Designing a minibinder against sporulation protein YqfC

The surface of YqfC that this binder covers is made of short strands and their neighbouring loops, with a phenylalanine and several aliphatic side chains lying among lysines. The binder is a helical protein of 87 residues that meets this surface with its first two helices.

Target sequence: MLNVIDNALRDKNYYVCLYDNCVYIYNYEVIISFGKSSIALKACDKKICISGNDLKIKKLMTKELLIEGDIKSVKYE

Starting binder: GNEQEIEKILKKMIAILIKIAKYADDEVERQINRLLRRAYRAAEKGDKKALKKVARSIARLIRRIMRKKGGSKELEKLERKIEKLAQ

Backbone model:
Amino acid sequence: MLNVIDNALRDKNYYVCLYDNCVYIYNYEVIISFGKSSIALKACDKKICISGNDLKIKKLMTKELLIEGDIKSVKYE
Amino acid sequence: GNEQEIEKILKKMIAILIKIAKYADDEVERQINRLLRRAYRAAEKGDKKALKKVARSIARLIRRIMRKKGGSKELEKLERKIEKLAQ
Repeated sequence: MLNVIDNALRDKNYYVCLYDNCVYIYNYEVIISFGKSSIALKACDKKICISGNDLKIKKLMTKELLIEGDIKSVKYE
Repeated sequence: GNEQEIEKILKKMIAILIKIAKYADDEVERQINRLLRRAYRAAEKGDKKALKKVARSIARLIRRIMRKKGGSKELEKLERKIEKLAQ
């Protein structure tokens, strides 16, 4: 069962972790747009849209992104 | 209003920080995140003077990146943009 997690990480894919007031993104490619109510980014050729209220970029790293705020949805487009 | 101008400046500064993050080593990454926090805090307080201070610090960081990695047309453009915001 733990091997499933290791296999996912070895594929060097992206992943999105949802917390109550945060979204963490690993291995994003580019931030397409950002604002107080939505942030759009690209990972693995997919556009991911995070919607909510009072969104801020809490941590910005080369391949890691932490968004803080009132999260309403995380959607593929 | 002053709030709308501050939000506009903040958005441009964050966009610049996002673009320079591509050039960052670990130390520059720490400085980007410190500046990001300061910019949000200044904007929340409605403190345009503090926000412009952060913009000047971003300009210095861009110049530091260019010294380490050599200049690029993108970095030179970003430096000009941030200096305009700092005025």

Initially, binder helix 1 lies over the target's Ile31, Phe34, Ile57 and Leu60 and forms a salt bridge with its Lys36, while helix 2 follows the target from Lys56 to Thr62. All structures and binding changes here are computed by a predictive model, and none is measured. Each candidate is made by changing the incumbent, the best design so far, and is compared with it.

1. A21W sharply reduces predicted binding. The binder's Ala21, in helix 1, rests against the target's Leu60, and with tryptophan there the model cannot place the binder reliably. The indole ring is probably too large for the space. The starting design remains the incumbent.

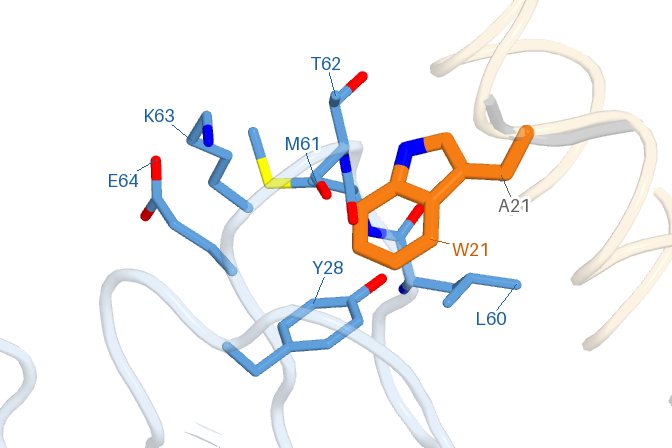
A21W laid onto the earlier pose near target Leu60, Met61 and Thr62, with the old side chain gray, the new one orange and target residues blue. Dashes in these pictures mark polar contacts in a single prediction; only those that persist from model to model count as bonds in the text.

2. K11I with A15R improves predicted binding, and both changes are carried forward. In helix 1, Ile11 keeps the lysine's contact with target Phe34, offering a wholly nonpolar side chain to the ring. Where Ala15 touched Phe34, Arg15 hydrogen-bonds to its backbone. Either change could supply the gain, which comes despite some lost packing on target Ile57, Lys59 and Leu60 and a new approach of binder Arg37 to the like-charged Lys59.

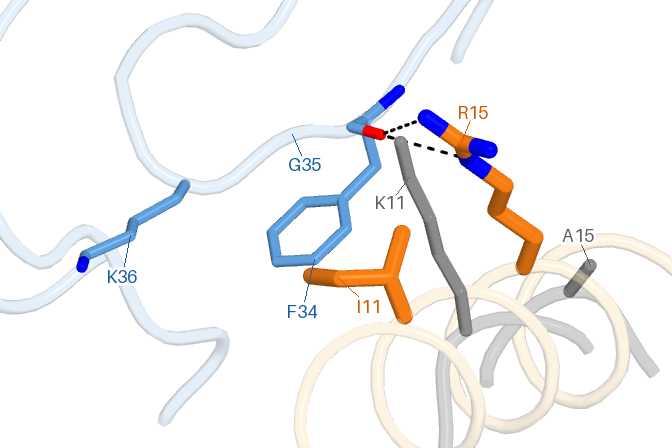
K11I and A15R beside target Phe34, Gly35 and Lys36.

3. I18W with N33E ranks far worse. Binder Ile18 nestles among target Ile31, Phe34 and Ile57, whereas tryptophan trades the latter two for Tyr28, Val30 and Leu60. In helix 2, Glu33 loses the asparagine's hydrogen bond to the target's Leu60 backbone. The pose shifts, and binder Glu7 and Arg15 lose their polar contacts too. New contacts apparently do not make up for the disrupted ones.

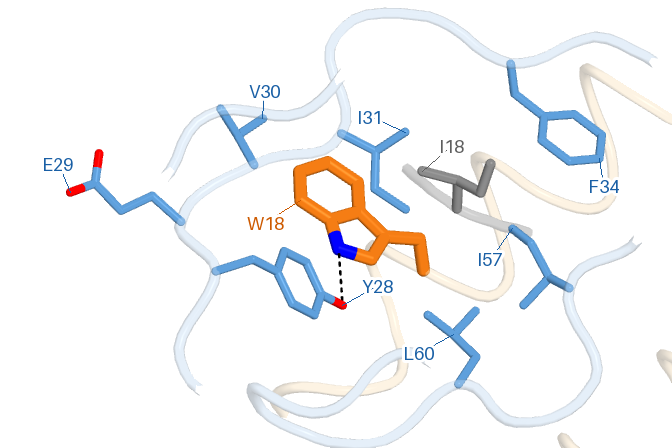
I18W among target Tyr28, Val30, Ile31, Phe34, Ile57 and Leu60.

4. S57D is expected to hurt, so it is dropped. This binder position, in helix 3, makes no lasting contact with the target as either serine or aspartate. The contacts do not explain the loss, although aspartate is generally a poor helix former.

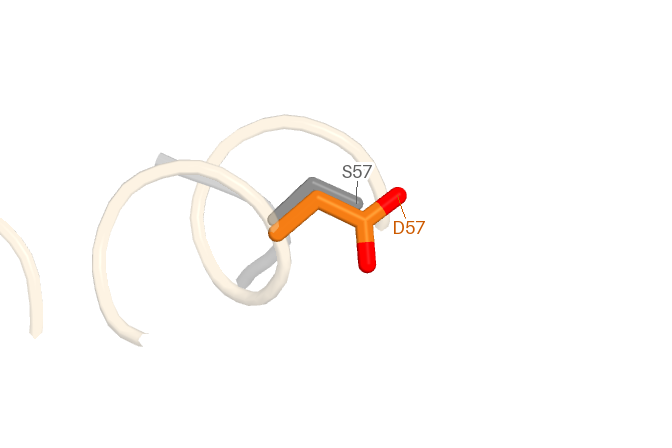
S57D, with no target residue near enough to draw.

5. With R15E and I18V, computed binding goes down steeply, and no dependable pose emerges. Glutamate cannot donate the hydrogen bond that binder Arg15 gives to the target's Phe34 backbone. Valine also offers one carbon less than Ile18 to the target's hydrophobic patch. Either could be responsible.

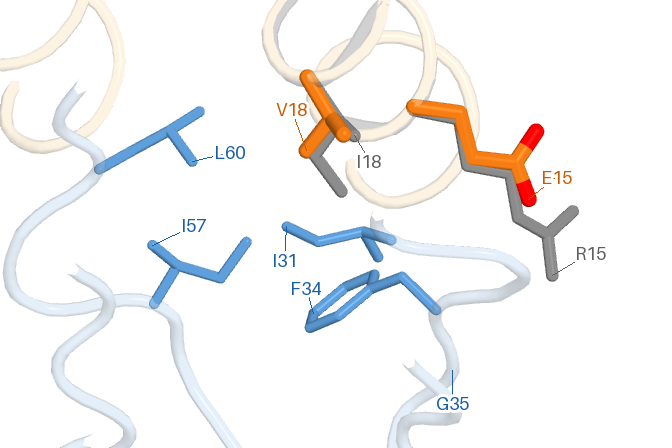
R15E and I18V laid onto the earlier pose near target Ile31, Phe34 and Ile57.

6. I14N with E29R is expected to hurt badly, and the binder's placement becomes uncertain. Asparagine puts a polar amide where binder Ile14 touched target Phe34. In helix 2, Glu29 had lain against target Met61 and hydrogen-bonded to the backbone and side chain of Thr62. Arginine, a donor, is ill suited to replace that acceptor.

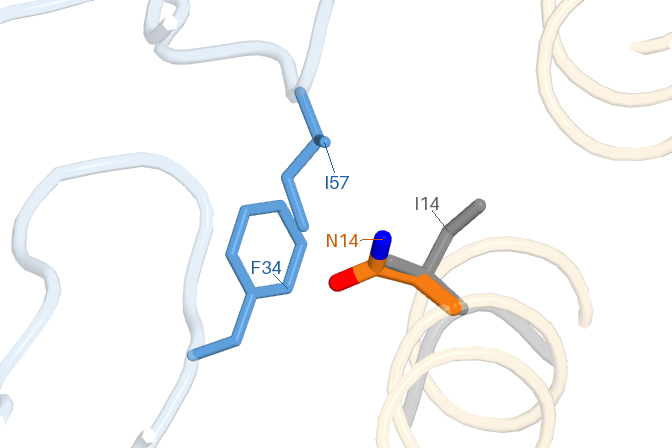
I14N laid onto the earlier pose beside target Phe34 and Ile57.

7. R15Y ranks much worse than the incumbent. Tyrosine lies against target Phe34 but loses the arginine's backbone hydrogen bond, and binder Glu29 loses its bond to the side chain of target Thr62. Some packing on target Ile57 and Leu60 returns without rescuing the candidate. This single change suggests that arginine's polar contact is worth more here than an aromatic ring.

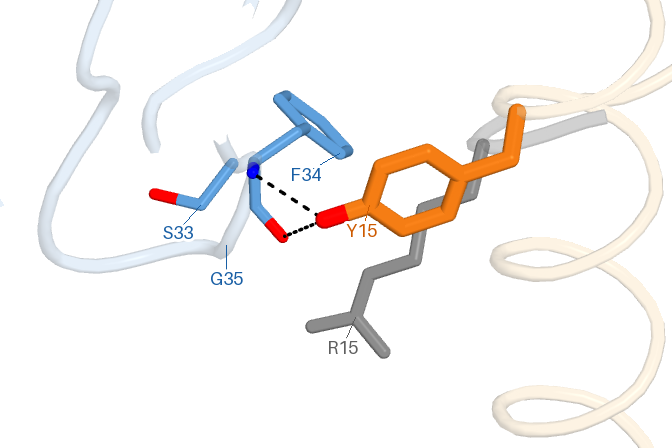
R15Y beside target Ser33, Phe34 and Gly35.

8. Under N33Y, predicted binding is greatly reduced. The small amide of binder Asn33 hydrogen-bonds to the target's Leu60 backbone, while tyrosine only grazes target Lys58. Binder Arg37 no longer sits near target Lys59, but any relief from repulsion seems minor beside the lost bond.

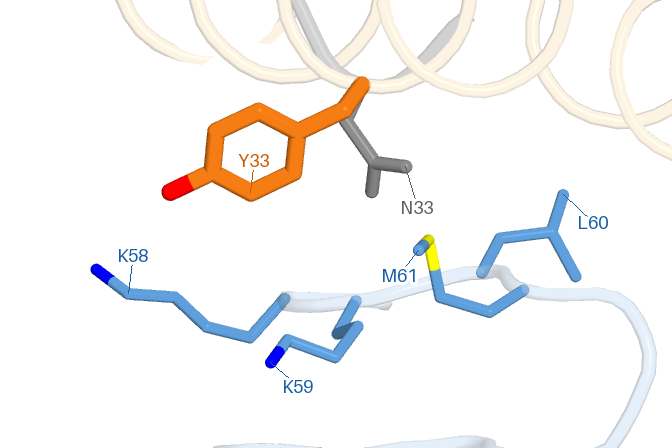
N33Y near target Lys58, Lys59, Leu60 and Met61.

9. E29D with L36Q sends computed binding far down, leaving no trustworthy pose. Aspartate keeps the charge of binder Glu29 but is shorter and may not reach target Thr62. Further along helix 2, glutamine makes polar a position where leucine touched target Leu60. The two effects cannot be separated.

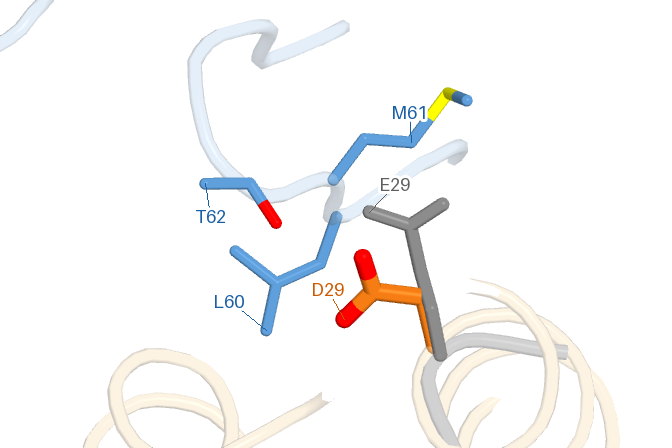
E29D laid onto the earlier pose near target Leu60, Met61 and Thr62.

10. E7D with I14V ranks better and becomes the incumbent. Both helix 1 side chains shorten yet keep their partners: Asp7 holds the salt bridge to target Lys36, and Val14 still touches target Phe34. Binder Ile11 now also meets Lys36, and binder Arg15 adds packing on Phe34. The smaller residues may let the helix settle more snugly, though neither is tested alone.

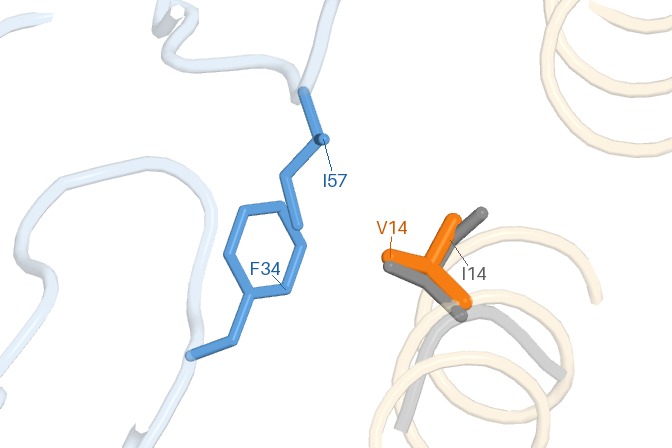
I14V beside target Phe34 and Ile57.

11. E5R with E44D leaves predicted binding essentially unchanged, and neither is kept. Binder position 5 stays clear of the target. Asp44, in helix 2, forms a salt bridge with target Lys56 that Glu44 lacks in the incumbent. An exposed charge pair competes with water, which may be why no benefit shows.

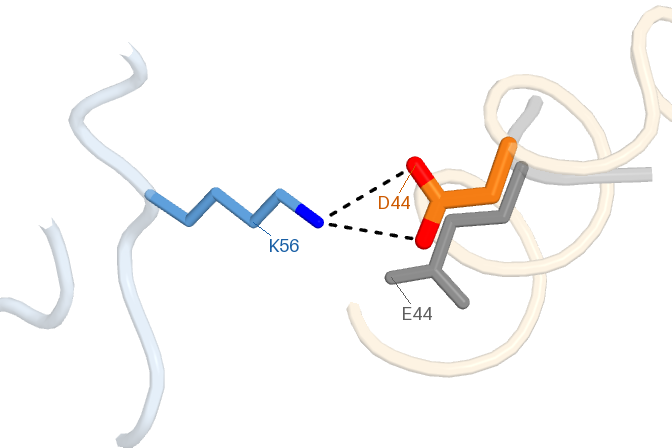
E44D next to target Lys56.

12. E29D with L36E ranks far worse, and the model settles on no clear pose. The shortened acid again threatens the hydrogen bonds to target Thr62, while binder position 36 now presents a charge where leucine met target Leu60. Since this candidate shares E29D with candidate 9 and both alter Leu36, the blame remains unassigned.

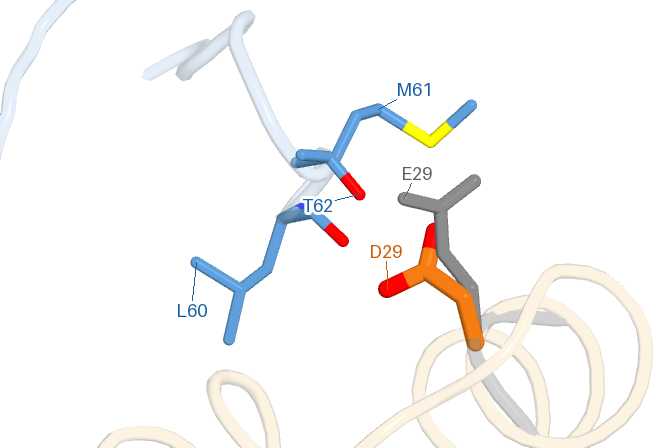
E29D laid onto the earlier pose beside target Leu60, Met61 and Thr62.

13. For I18E with L36M, computed binding goes down heavily and the pose is unresolved. Methionine is a fairly conservative replacement for binder Leu36 against target Leu60. The likelier culprit is Glu18, which would bury a carboxylate among target Ile31, Phe34 and Ile57, but this pair cannot prove it.

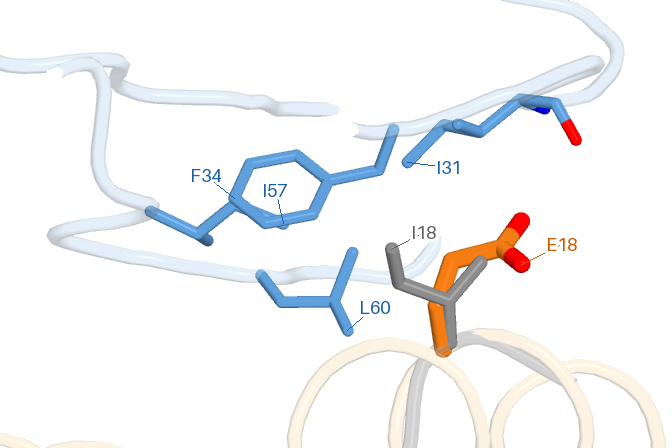
I18E laid onto the earlier pose among target Ile31, Phe34, Ile57 and Leu60.

14. A21V is expected to help and is carried forward. The binder's Val21 keeps the alanine's contact with target Leu60 and extends to Met61. Together with candidate 1, this suggests a small nonpolar space that valine fills better than alanine and that tryptophan overfills.

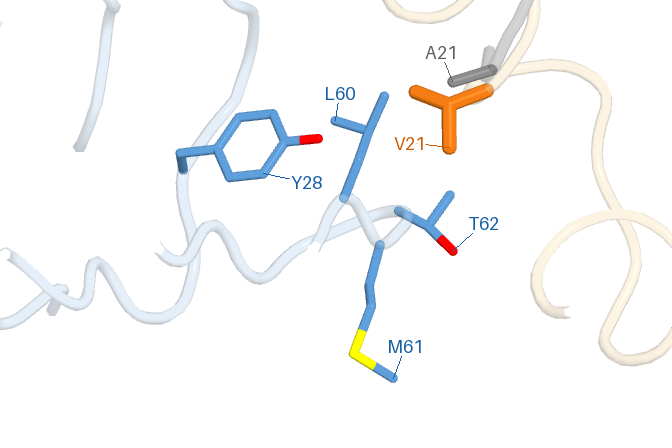
A21V near target Tyr28, Leu60, Met61 and Thr62.

15. I32M with N33W strongly reduces predicted binding. Binder position 32 only brushes target Leu60 before and after. Trp33 keeps contact with target Lys59, but hydrogen-bonds to the backbone of Lys58 instead of Leu60. As in candidates 3 and 8, losing the Leu60 bond accompanies a large drop, which points toward position 33.

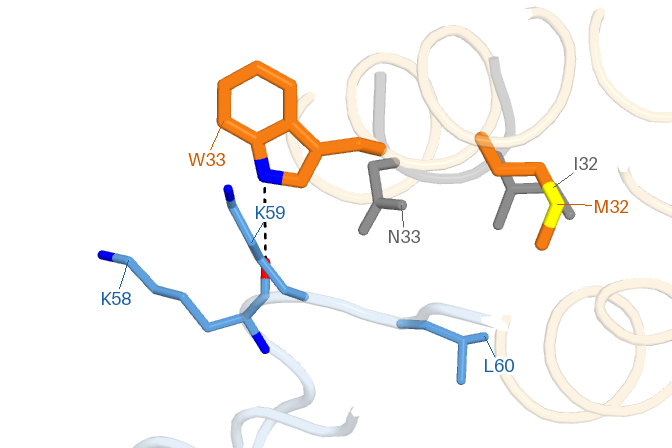
I32M and N33W near target Lys58, Lys59 and Leu60.

16. L10E ranks about level with the incumbent and is not adopted. Binder Leu10, in helix 1, has no persistent target contact, while glutamate forms a salt bridge with target Lys36. That lysine already pairs with binder Asp7 in the incumbent, so another acid may add little.

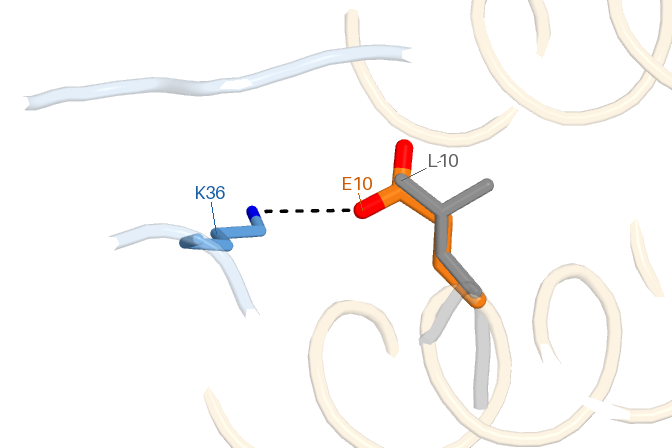
L10E next to target Lys36.

17. With K73P, computed binding is about unchanged, and the incumbent stays. Neither lysine nor proline at this position in binder helix 4 engages the target. Proline often disrupts helices, but it seems tolerated at this spot.

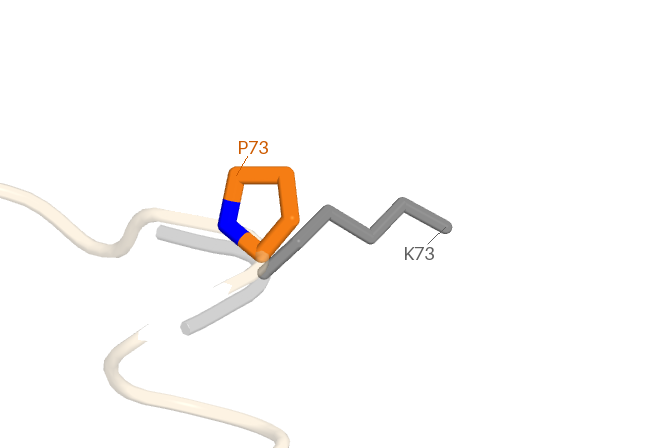
K73P, with no target residue close enough to show.

18. V14L with L17R is expected to hurt severely, and no convincing pose is found. Binder Val14 now touches target Phe34 and Ile57, and leucine's different branching may fit there less well than valine or isoleucine. Arginine brings a long, charged side chain to where binder Leu17 skims target Leu60. Either change could unseat helix 1.

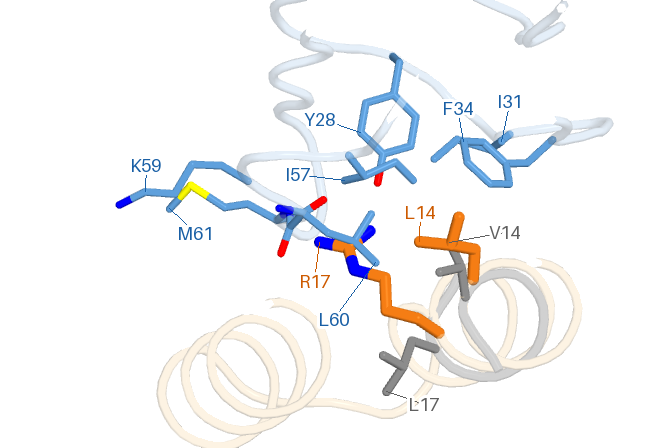
V14L and L17R laid onto the earlier pose near target Phe34, Ile57 and Leu60.

19. E29L with E44Y ranks much worse. Binder Leu29 still lies against target Met61 but cannot hydrogen-bond to Thr62, and binder Val21 loses its own contact with Met61. Tyr44 gives up only a faint contact with target Lys56, so the missing Thr62 bonds are the more plausible cause.

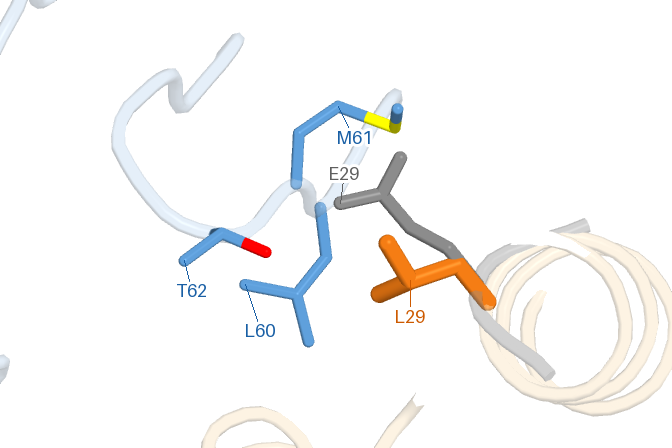
E29L beside target Leu60, Met61 and Thr62.

The best design overall is candidate 14, which carries E7D, K11I, I14V, A15R and A21V. It ranks far better than the start, and its interface is predicted with confidence.

Final binder: GNEQEIDKILIKMVRILIKIVKYADDEVERQINRLLRRAYRAAEKGDKKALKKVARSIARLIRRIMRKKGGSKELEKLERKIEKLAQ

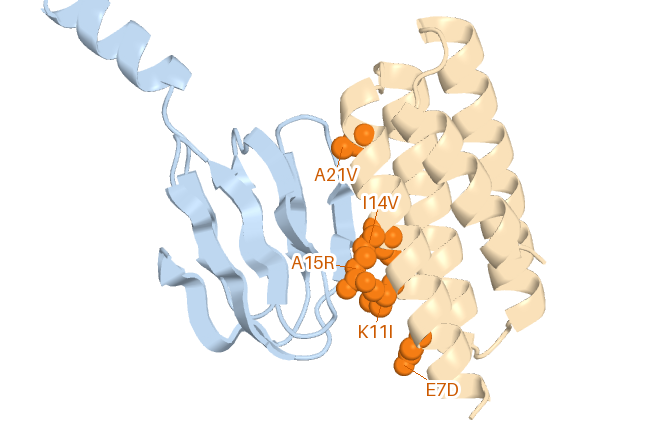
The final complex, with the target pale blue, the binder pale orange and the changed side chains as orange spheres.

On binder helix 1, the predictions favor compact nonpolar side chains: Ile11, Val14 and Ile18 around target Phe34, with Ile18 also meeting target Ile31 and Ile57, and Val21 against target Leu60 and Met61. They favor arginine at binder position 15 to bond with the Phe34 backbone, and the best design keeps an acid at position 7 for target Lys36.

On helix 2, they favor hydrogen bonds to the target's backbone, from Glu29 to Thr62 and from Asn33 to Leu60, with Leu36 as a nonpolar partner for Leu60. Binder Tyr40 bonds to the target's Ile57 backbone, though it is never varied. The evidence for positions 14, 18, 29 and 36 comes only from paired changes.

Extra salt bridges to target Lys36 or Lys56 bring no evident predicted gain. The predictions argue for avoiding bulky aromatics at binder positions 15, 18, 21 and 33, polar or charged groups at 14, 18 and 36, and changes that sacrifice the hydrogen bonds to the target's backbone.